A lone phenylalanine sits in a loop of the binding site on the target, a FeoA domain-containing protein from Actinomycetaceae. The site also takes in strands and helices bearing both charged and nonpolar side chains. The binder is a 74-residue minibinder. All structures and effects described here come from computation, with no experiment behind them.

Target sequence: MTATEMPLARARAGSLVELTNLHMPTTLRMQELGLRAGAHAAVAARGAFGGVVLNVAGSRLAVDRHSAQLITVRTLGDAA

Starting binder: HESLLQKMLKRLFKRMGISKDNYSIEKQAENVTRVVVVDPEKGKVLDVYHIVAGDLEGAVKQLEELVEKLLASN

At the start, the binder's third strand and the following loop pair with the backbone of target Arg60, Ala62 and Asp64. Its first strand meets target Arg29, and its second helix lies against the target's Phe49 loop. Mutations are always made in the incumbent, the best binder so far.

What do Gln28Glu in the first strand and Gln62Asp in the second helix do? The design scores above the start and becomes the incumbent. Glu28 turns a hydrogen bond with target Arg29 into a salt bridge. Residue 62 moves its hydrogen bonds from the backbone of target Val52 and Val63 to that of Phe49 and Gly51, where amide groups may suit a carboxylate. Either mutation could be responsible.

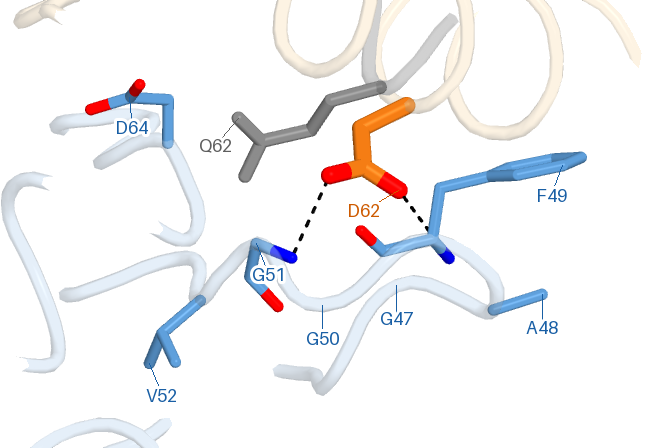
Gln62Asp beside target Phe49 and Gly51, with the old side chain gray, the new one orange and target residues blue. Throughout, dashed lines are the polar contacts of just the one model drawn; only those that persist from model to model count as bonds in the text.

How does Asp62Tyr fare? Computed binding drops sharply, and no reliable pose emerges. A bulky ring probably cannot replace the small carboxylate against the target's Phe49 loop.

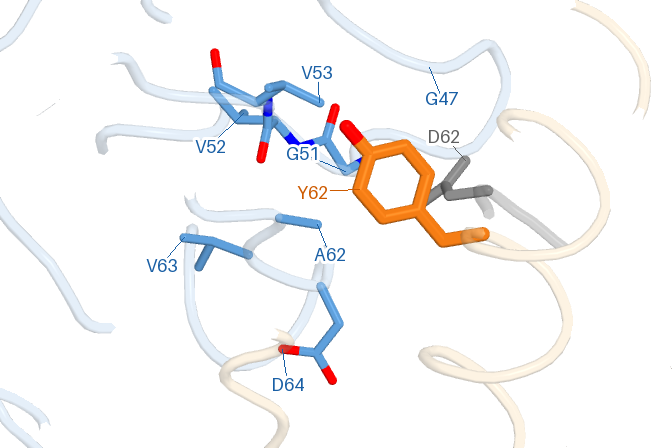
Asp62Tyr near target Gly47, Gly51 and Val53.

What if Asp62Tyr comes with Glu28Asp and the loop mutations Ala53Met and Gly54Phe? This design scores below the incumbent. Asp28 keeps the salt bridge, Met53 only grazes the target, and Phe54 rests on target His66, Ser67 and Leu70. Tyr62 reaches target Val53 but gives up the aspartate's hydrogen bonds, one plausible cost among several.

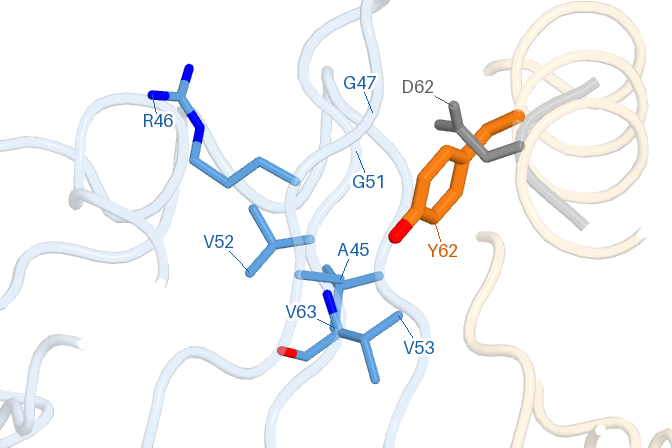
Asp62Tyr with target Gly47, Val52 and Val53.

What follows from Asn31Leu in a loop and Val32Glu in the second strand? The pair is expected to reduce affinity greatly, and the binder cannot be placed with confidence. Val32 lies against target Met30 in the incumbent, so a charge there may be poorly tolerated.

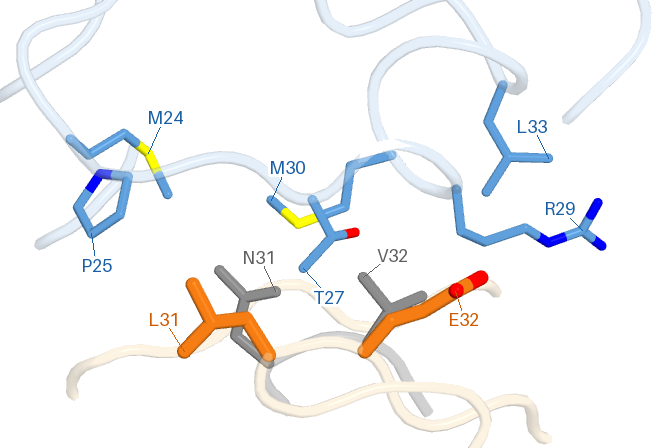
Asn31Leu and Val32Glu near target Thr27, Arg29 and Met30.

How do Tyr49Trp in the third strand and Gly54His compare? Computed binding goes down. Trp49 leans on target Arg60 as tyrosine does, and His54 adds packing on target His66, Ser67 and Leu70. Elsewhere, binder Asp47 stops packing on target Arg60 and binder Asp55 loses its backbone bond to target Asp64, which may outweigh the additions.

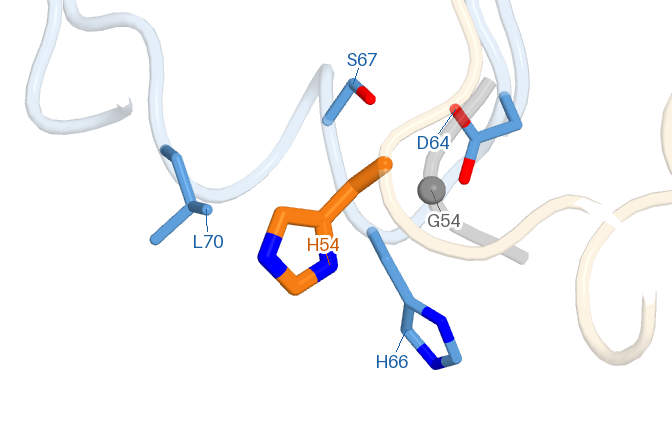
Gly54His beside target Asp64, His66, Ser67 and Leu70.

What happens with Glu28Lys and, in the third strand, Ile51Leu? The design scores far below the incumbent. Lys28 puts a positive charge beside target Arg29 in place of a salt bridge, while residue 51 still only brushes target Ala62. Repulsion is a likely cause, though the leucine may contribute.

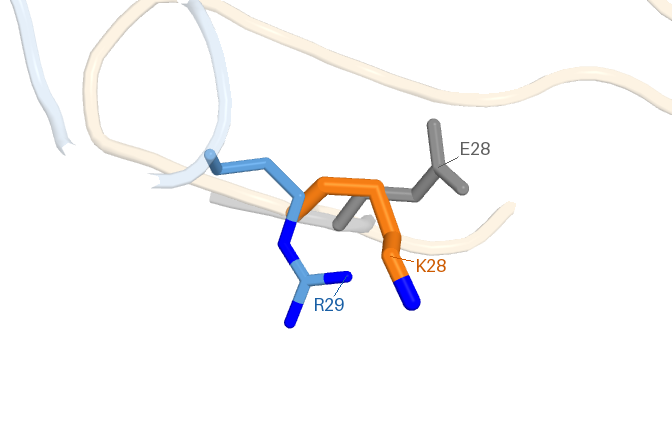
Glu28Lys next to target Arg29.

And Ile51Asp alone? A large loss of affinity is predicted, with no dependable pose. The isoleucine's faint contact with target Ala62 does not explain this; aspartate may disturb the strand or bring charge into nonpolar surroundings.

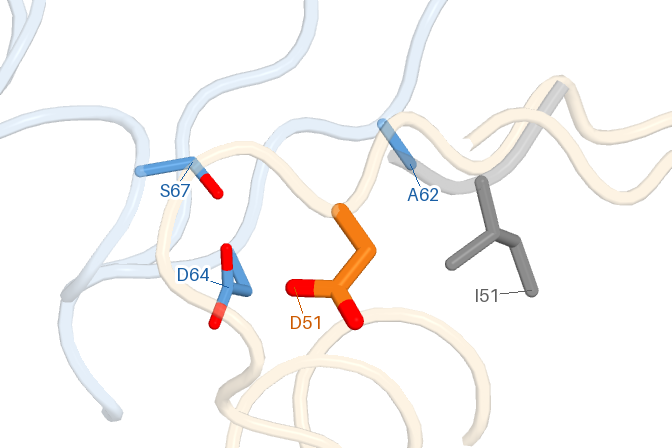
Ile51Asp, laid onto the earlier design's pose, near target Ala62, Asp64 and Ser67.

Where do Ala29Leu, Ala53Asp, Asp62Arg and Glu65Ser lead? Computed binding falls steeply, leaving the pose uncertain. The second helix loses the carboxylates that bond to the target's Phe49 loop, an acid replaces an alanine touching target Asp64, and leucine adds bulk by target Thr27. Any of these could matter.

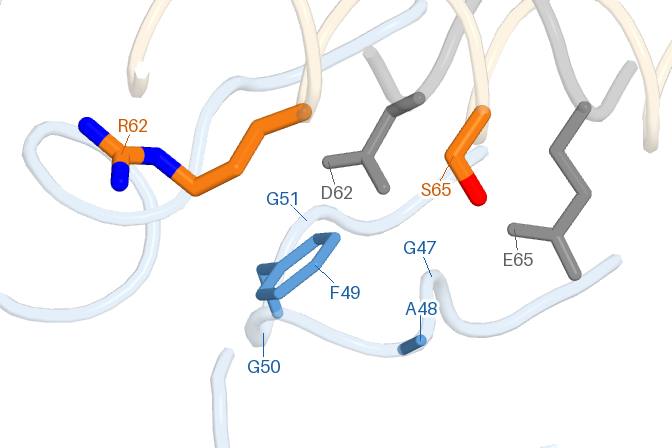
Asp62Arg and Glu65Ser by target Ala48, Phe49 and Gly51.

What about Tyr49Glu, His50Glu, Ala53Val and Gly54Leu? Together they are expected to reduce affinity. The third strand slips, so binder residue 49 takes over from 50 in pairing with target Arg60 and Ala62. Glu49 gains a salt bridge to target Arg29, but binder Asp47 loses its own to target Arg60, perhaps a poor exchange.

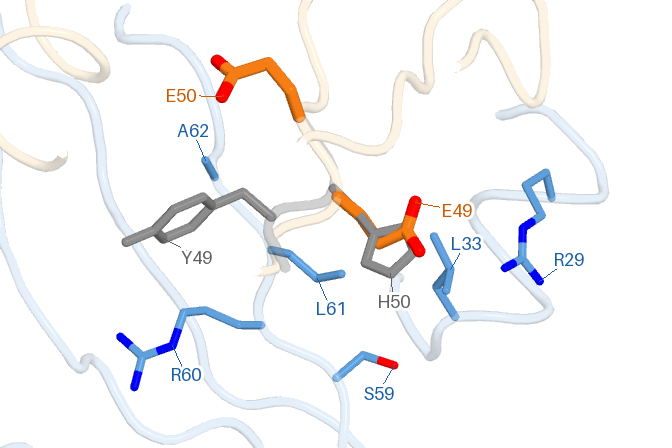
Tyr49Glu and His50Glu with target Arg29, Leu33 and Arg60.

Does Gly54Asn change anything? Computed binding stays about level, and the incumbent remains. Asn54 still hydrogen-bonds to target Asp64 and Ser67, now using its side chain for the serine.

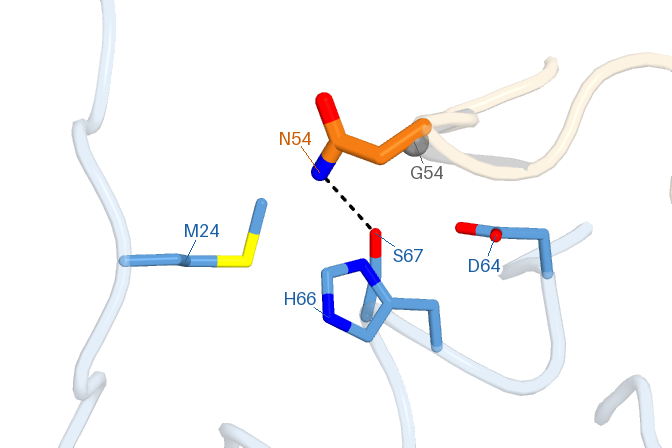
Gly54Asn near target Asp64 and Ser67.

How does the aromatic set Glu28Trp, His50Trp, Lys61Phe and Asp62Tyr do? It scores far below the incumbent, and the pose shifts. Trp50 keeps the strand pairing, but Trp28 cannot form a salt bridge with target Arg29, Phe61 loses hold of target Phe49, and Tyr62 lacks the aspartate's hydrogen bonds. Bulk seems a poor substitute for these polar contacts.

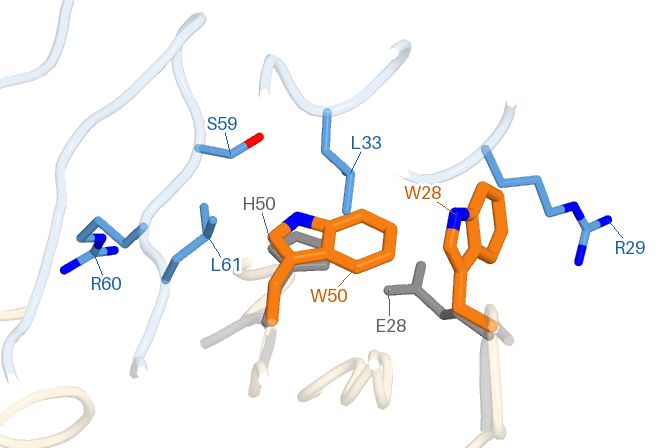
Glu28Trp and His50Trp beside target Arg29, Leu33 and Ser59.

What does Ala29Asp in the first strand bring? Computed binding rises sharply, making this the incumbent. Where alanine simply touches target Thr27, aspartate hydrogen-bonds to it and to the backbone of target Arg29, plausibly suiting the exposed amides at the start of a helix. The third strand also changes register, with binder Tyr49 now pairing with target Arg60 and Ala62, so the benefit may not be wholly local.

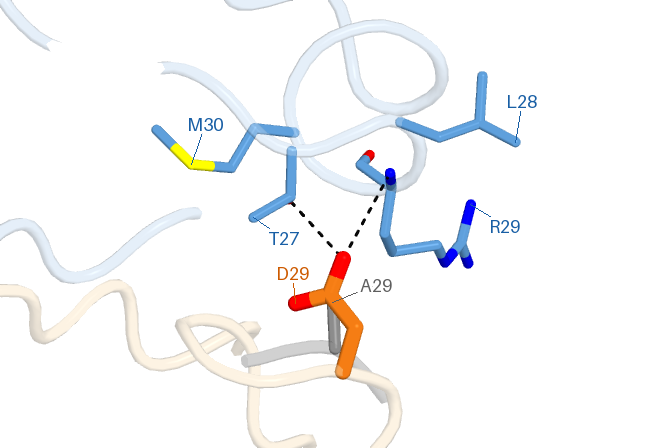
Ala29Asp beside target Thr27 and Arg29.

What comes of Tyr49Phe and His50Leu, with Ala59Met and Leu70Phe in the second helix? They are expected to enhance affinity, and all are carried forward. Met59 spreads over target Ala62, Val63 and Asp64, a surface alanine hardly reaches. Phe49 retains the strand pairing and contact with target Leu33, Leu50 skims target Ala62, and Phe70 makes no lasting contact. The methionine's packing is an appealing explanation, but it is not tested alone.

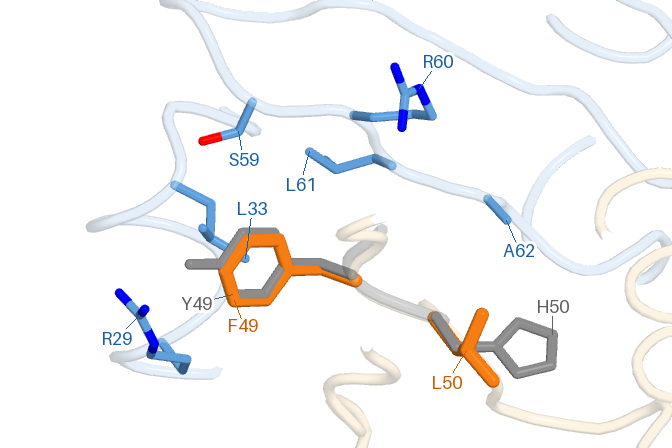
Tyr49Phe and His50Leu near target Leu33, Ser59 and Ala62.

How does Glu28Tyr compare? It scores about even with the incumbent and is not kept. Tyr28 lies against target Arg29 without a salt bridge, suggesting that a ring on the arginine can stand in for the charge pair.

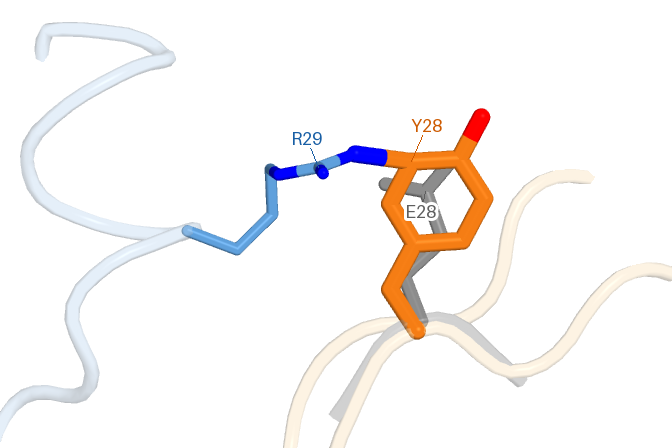
Glu28Tyr with target Arg29.

What is the effect of Val48Trp, Phe49Tyr, Gly58Phe and Met59Gln? Computed binding declines. Trp48 adds contact with target Val53, Tyr49 preserves the pairing, and Phe58 finds no steady partner. Gln59 hydrogen-bonds to target Asp64 but leaves target Ala62 and Val63, so lost nonpolar packing may be part of the cost.

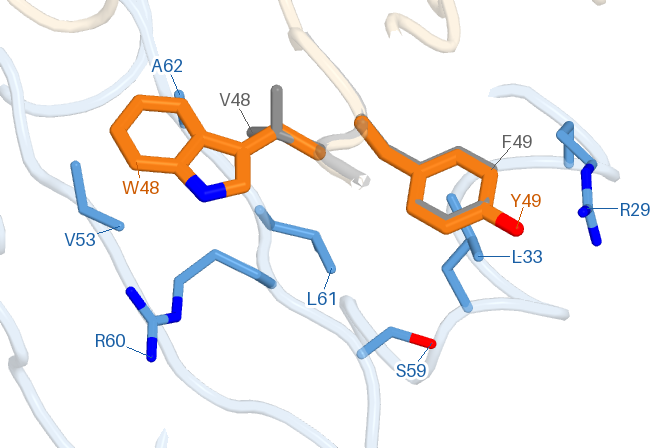
Val48Trp and Phe49Tyr by target Leu33, Val53 and Arg60.

And Leu50Asp in the third strand? This design scores far below the incumbent. Unlike the leucine, Asp50 pairs with target Arg60 and Ala62 and sits against target Leu33 and Leu61, probably an unfavorable place for a charge. Binder Asp55 also loses a salt bridge to target Arg65.

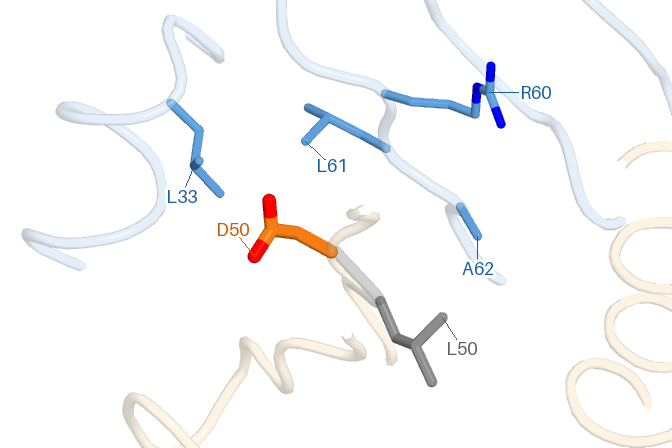
Leu50Asp near target Leu33, Leu61 and Ala62.

What if Asp29Ala and Phe49Tyr restore the starting residues? Computed binding hardly moves, and the incumbent stays. Tyr49 makes the same contacts as phenylalanine, while Ala29 touches target Thr27 and Arg29 without hydrogen bonds. The contacts do not explain why the aspartate, so helpful earlier, seems dispensable here.

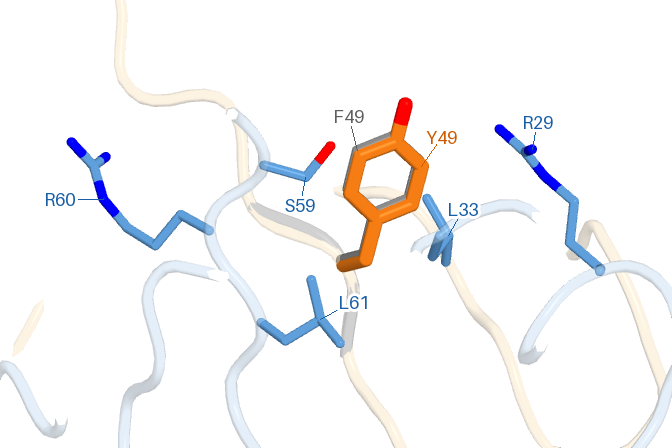
Phe49Tyr beside target Leu33, Ser59 and Arg60.

How do Asp29Glu, Asp47Gln, Phe49Met and Ala53Gln fare? Expected affinity is essentially unchanged, so none is adopted. Glu29 still bonds to target Thr27, and Met49 covers target Leu33 with the pairing intact. New backbone bonds from Gln47 to target Arg60 and from Gln53 to target His66 may offset packing lost at binder Glu28 and Asn31.

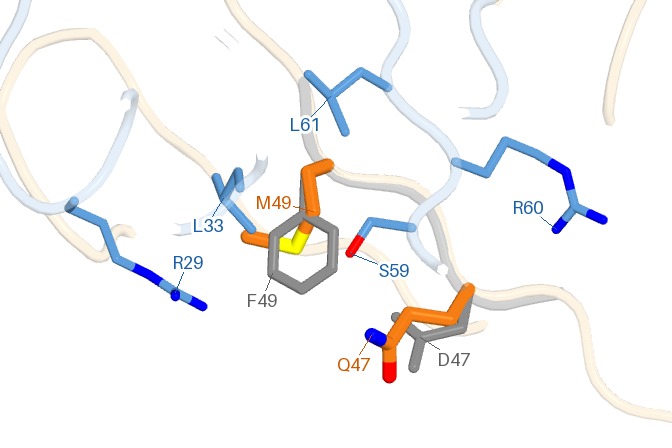
Asp47Gln and Phe49Met with target Leu33, Arg60 and Leu61.

What do Glu28Asp, Asp29Glu, Ile51Lys and Ala53Val produce? Computed binding goes far down. In the incumbent's register, Ile51 nestles among target Met30, Leu35, Leu61 and Val63; lysine keeps the backbone bonds but packs only against Met30. Asp28 and Val53 retain their polar contacts, while Glu29 disengages. A charge at that hydrophobic patch is the likeliest problem, though it is not isolated.

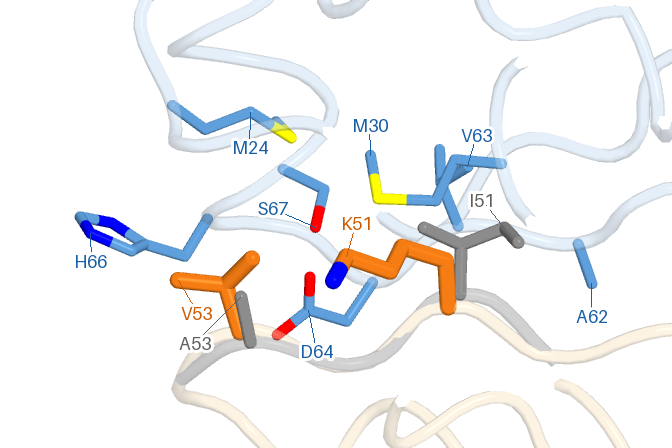
Ile51Lys and Ala53Val near target Met30, Val63 and Asp64.

The best design overall carries Gln28Glu, Ala29Asp, Tyr49Phe, His50Leu, Ala59Met, Gln62Asp and Leu70Phe. It scores far above the start, with a confidently predicted interface.

Final binder: HESLLQKMLKRLFKRMGISKDNYSIEKEDENVTRVVVVDPEKGKVLDVFLIVAGDLEGMVKDLEELVEKFLASN

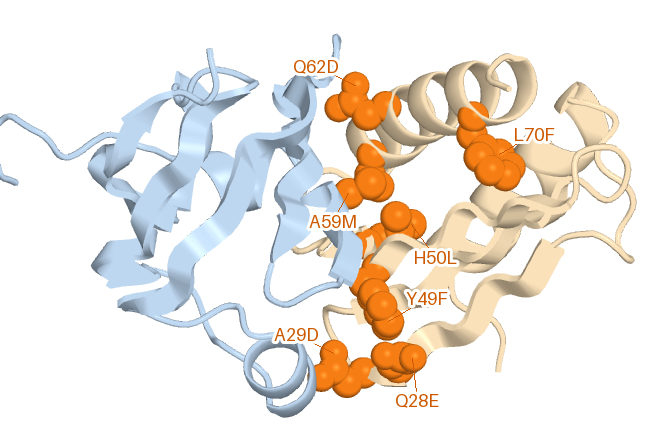
The final complex, with the target pale blue, the binder pale orange and side chains that differ from the start as orange spheres.

The predictions favor a binder strand that pairs with target Arg60, Ala62 and Asp64 and presents nonpolar side chains: phenylalanine, tyrosine or methionine at 49 over target Leu33, and isoleucine at 51 in the neighboring hydrophobic patch. From the helix, they favor Asp62 against the backbone of the target's Phe49 loop and probably Met59 over target Ala62 and Val63. On the first strand, glutamate or tyrosine at 28 suits target Arg29, and aspartate at 29 can help at target Thr27, depending on context.

They disfavor aspartate at binder positions 50 and 51 and tyrosine at 62. With less certainty, since other mutations come along, they also argue against lysine at 28 or 51, an acid at 32 and bulky side chains at 54.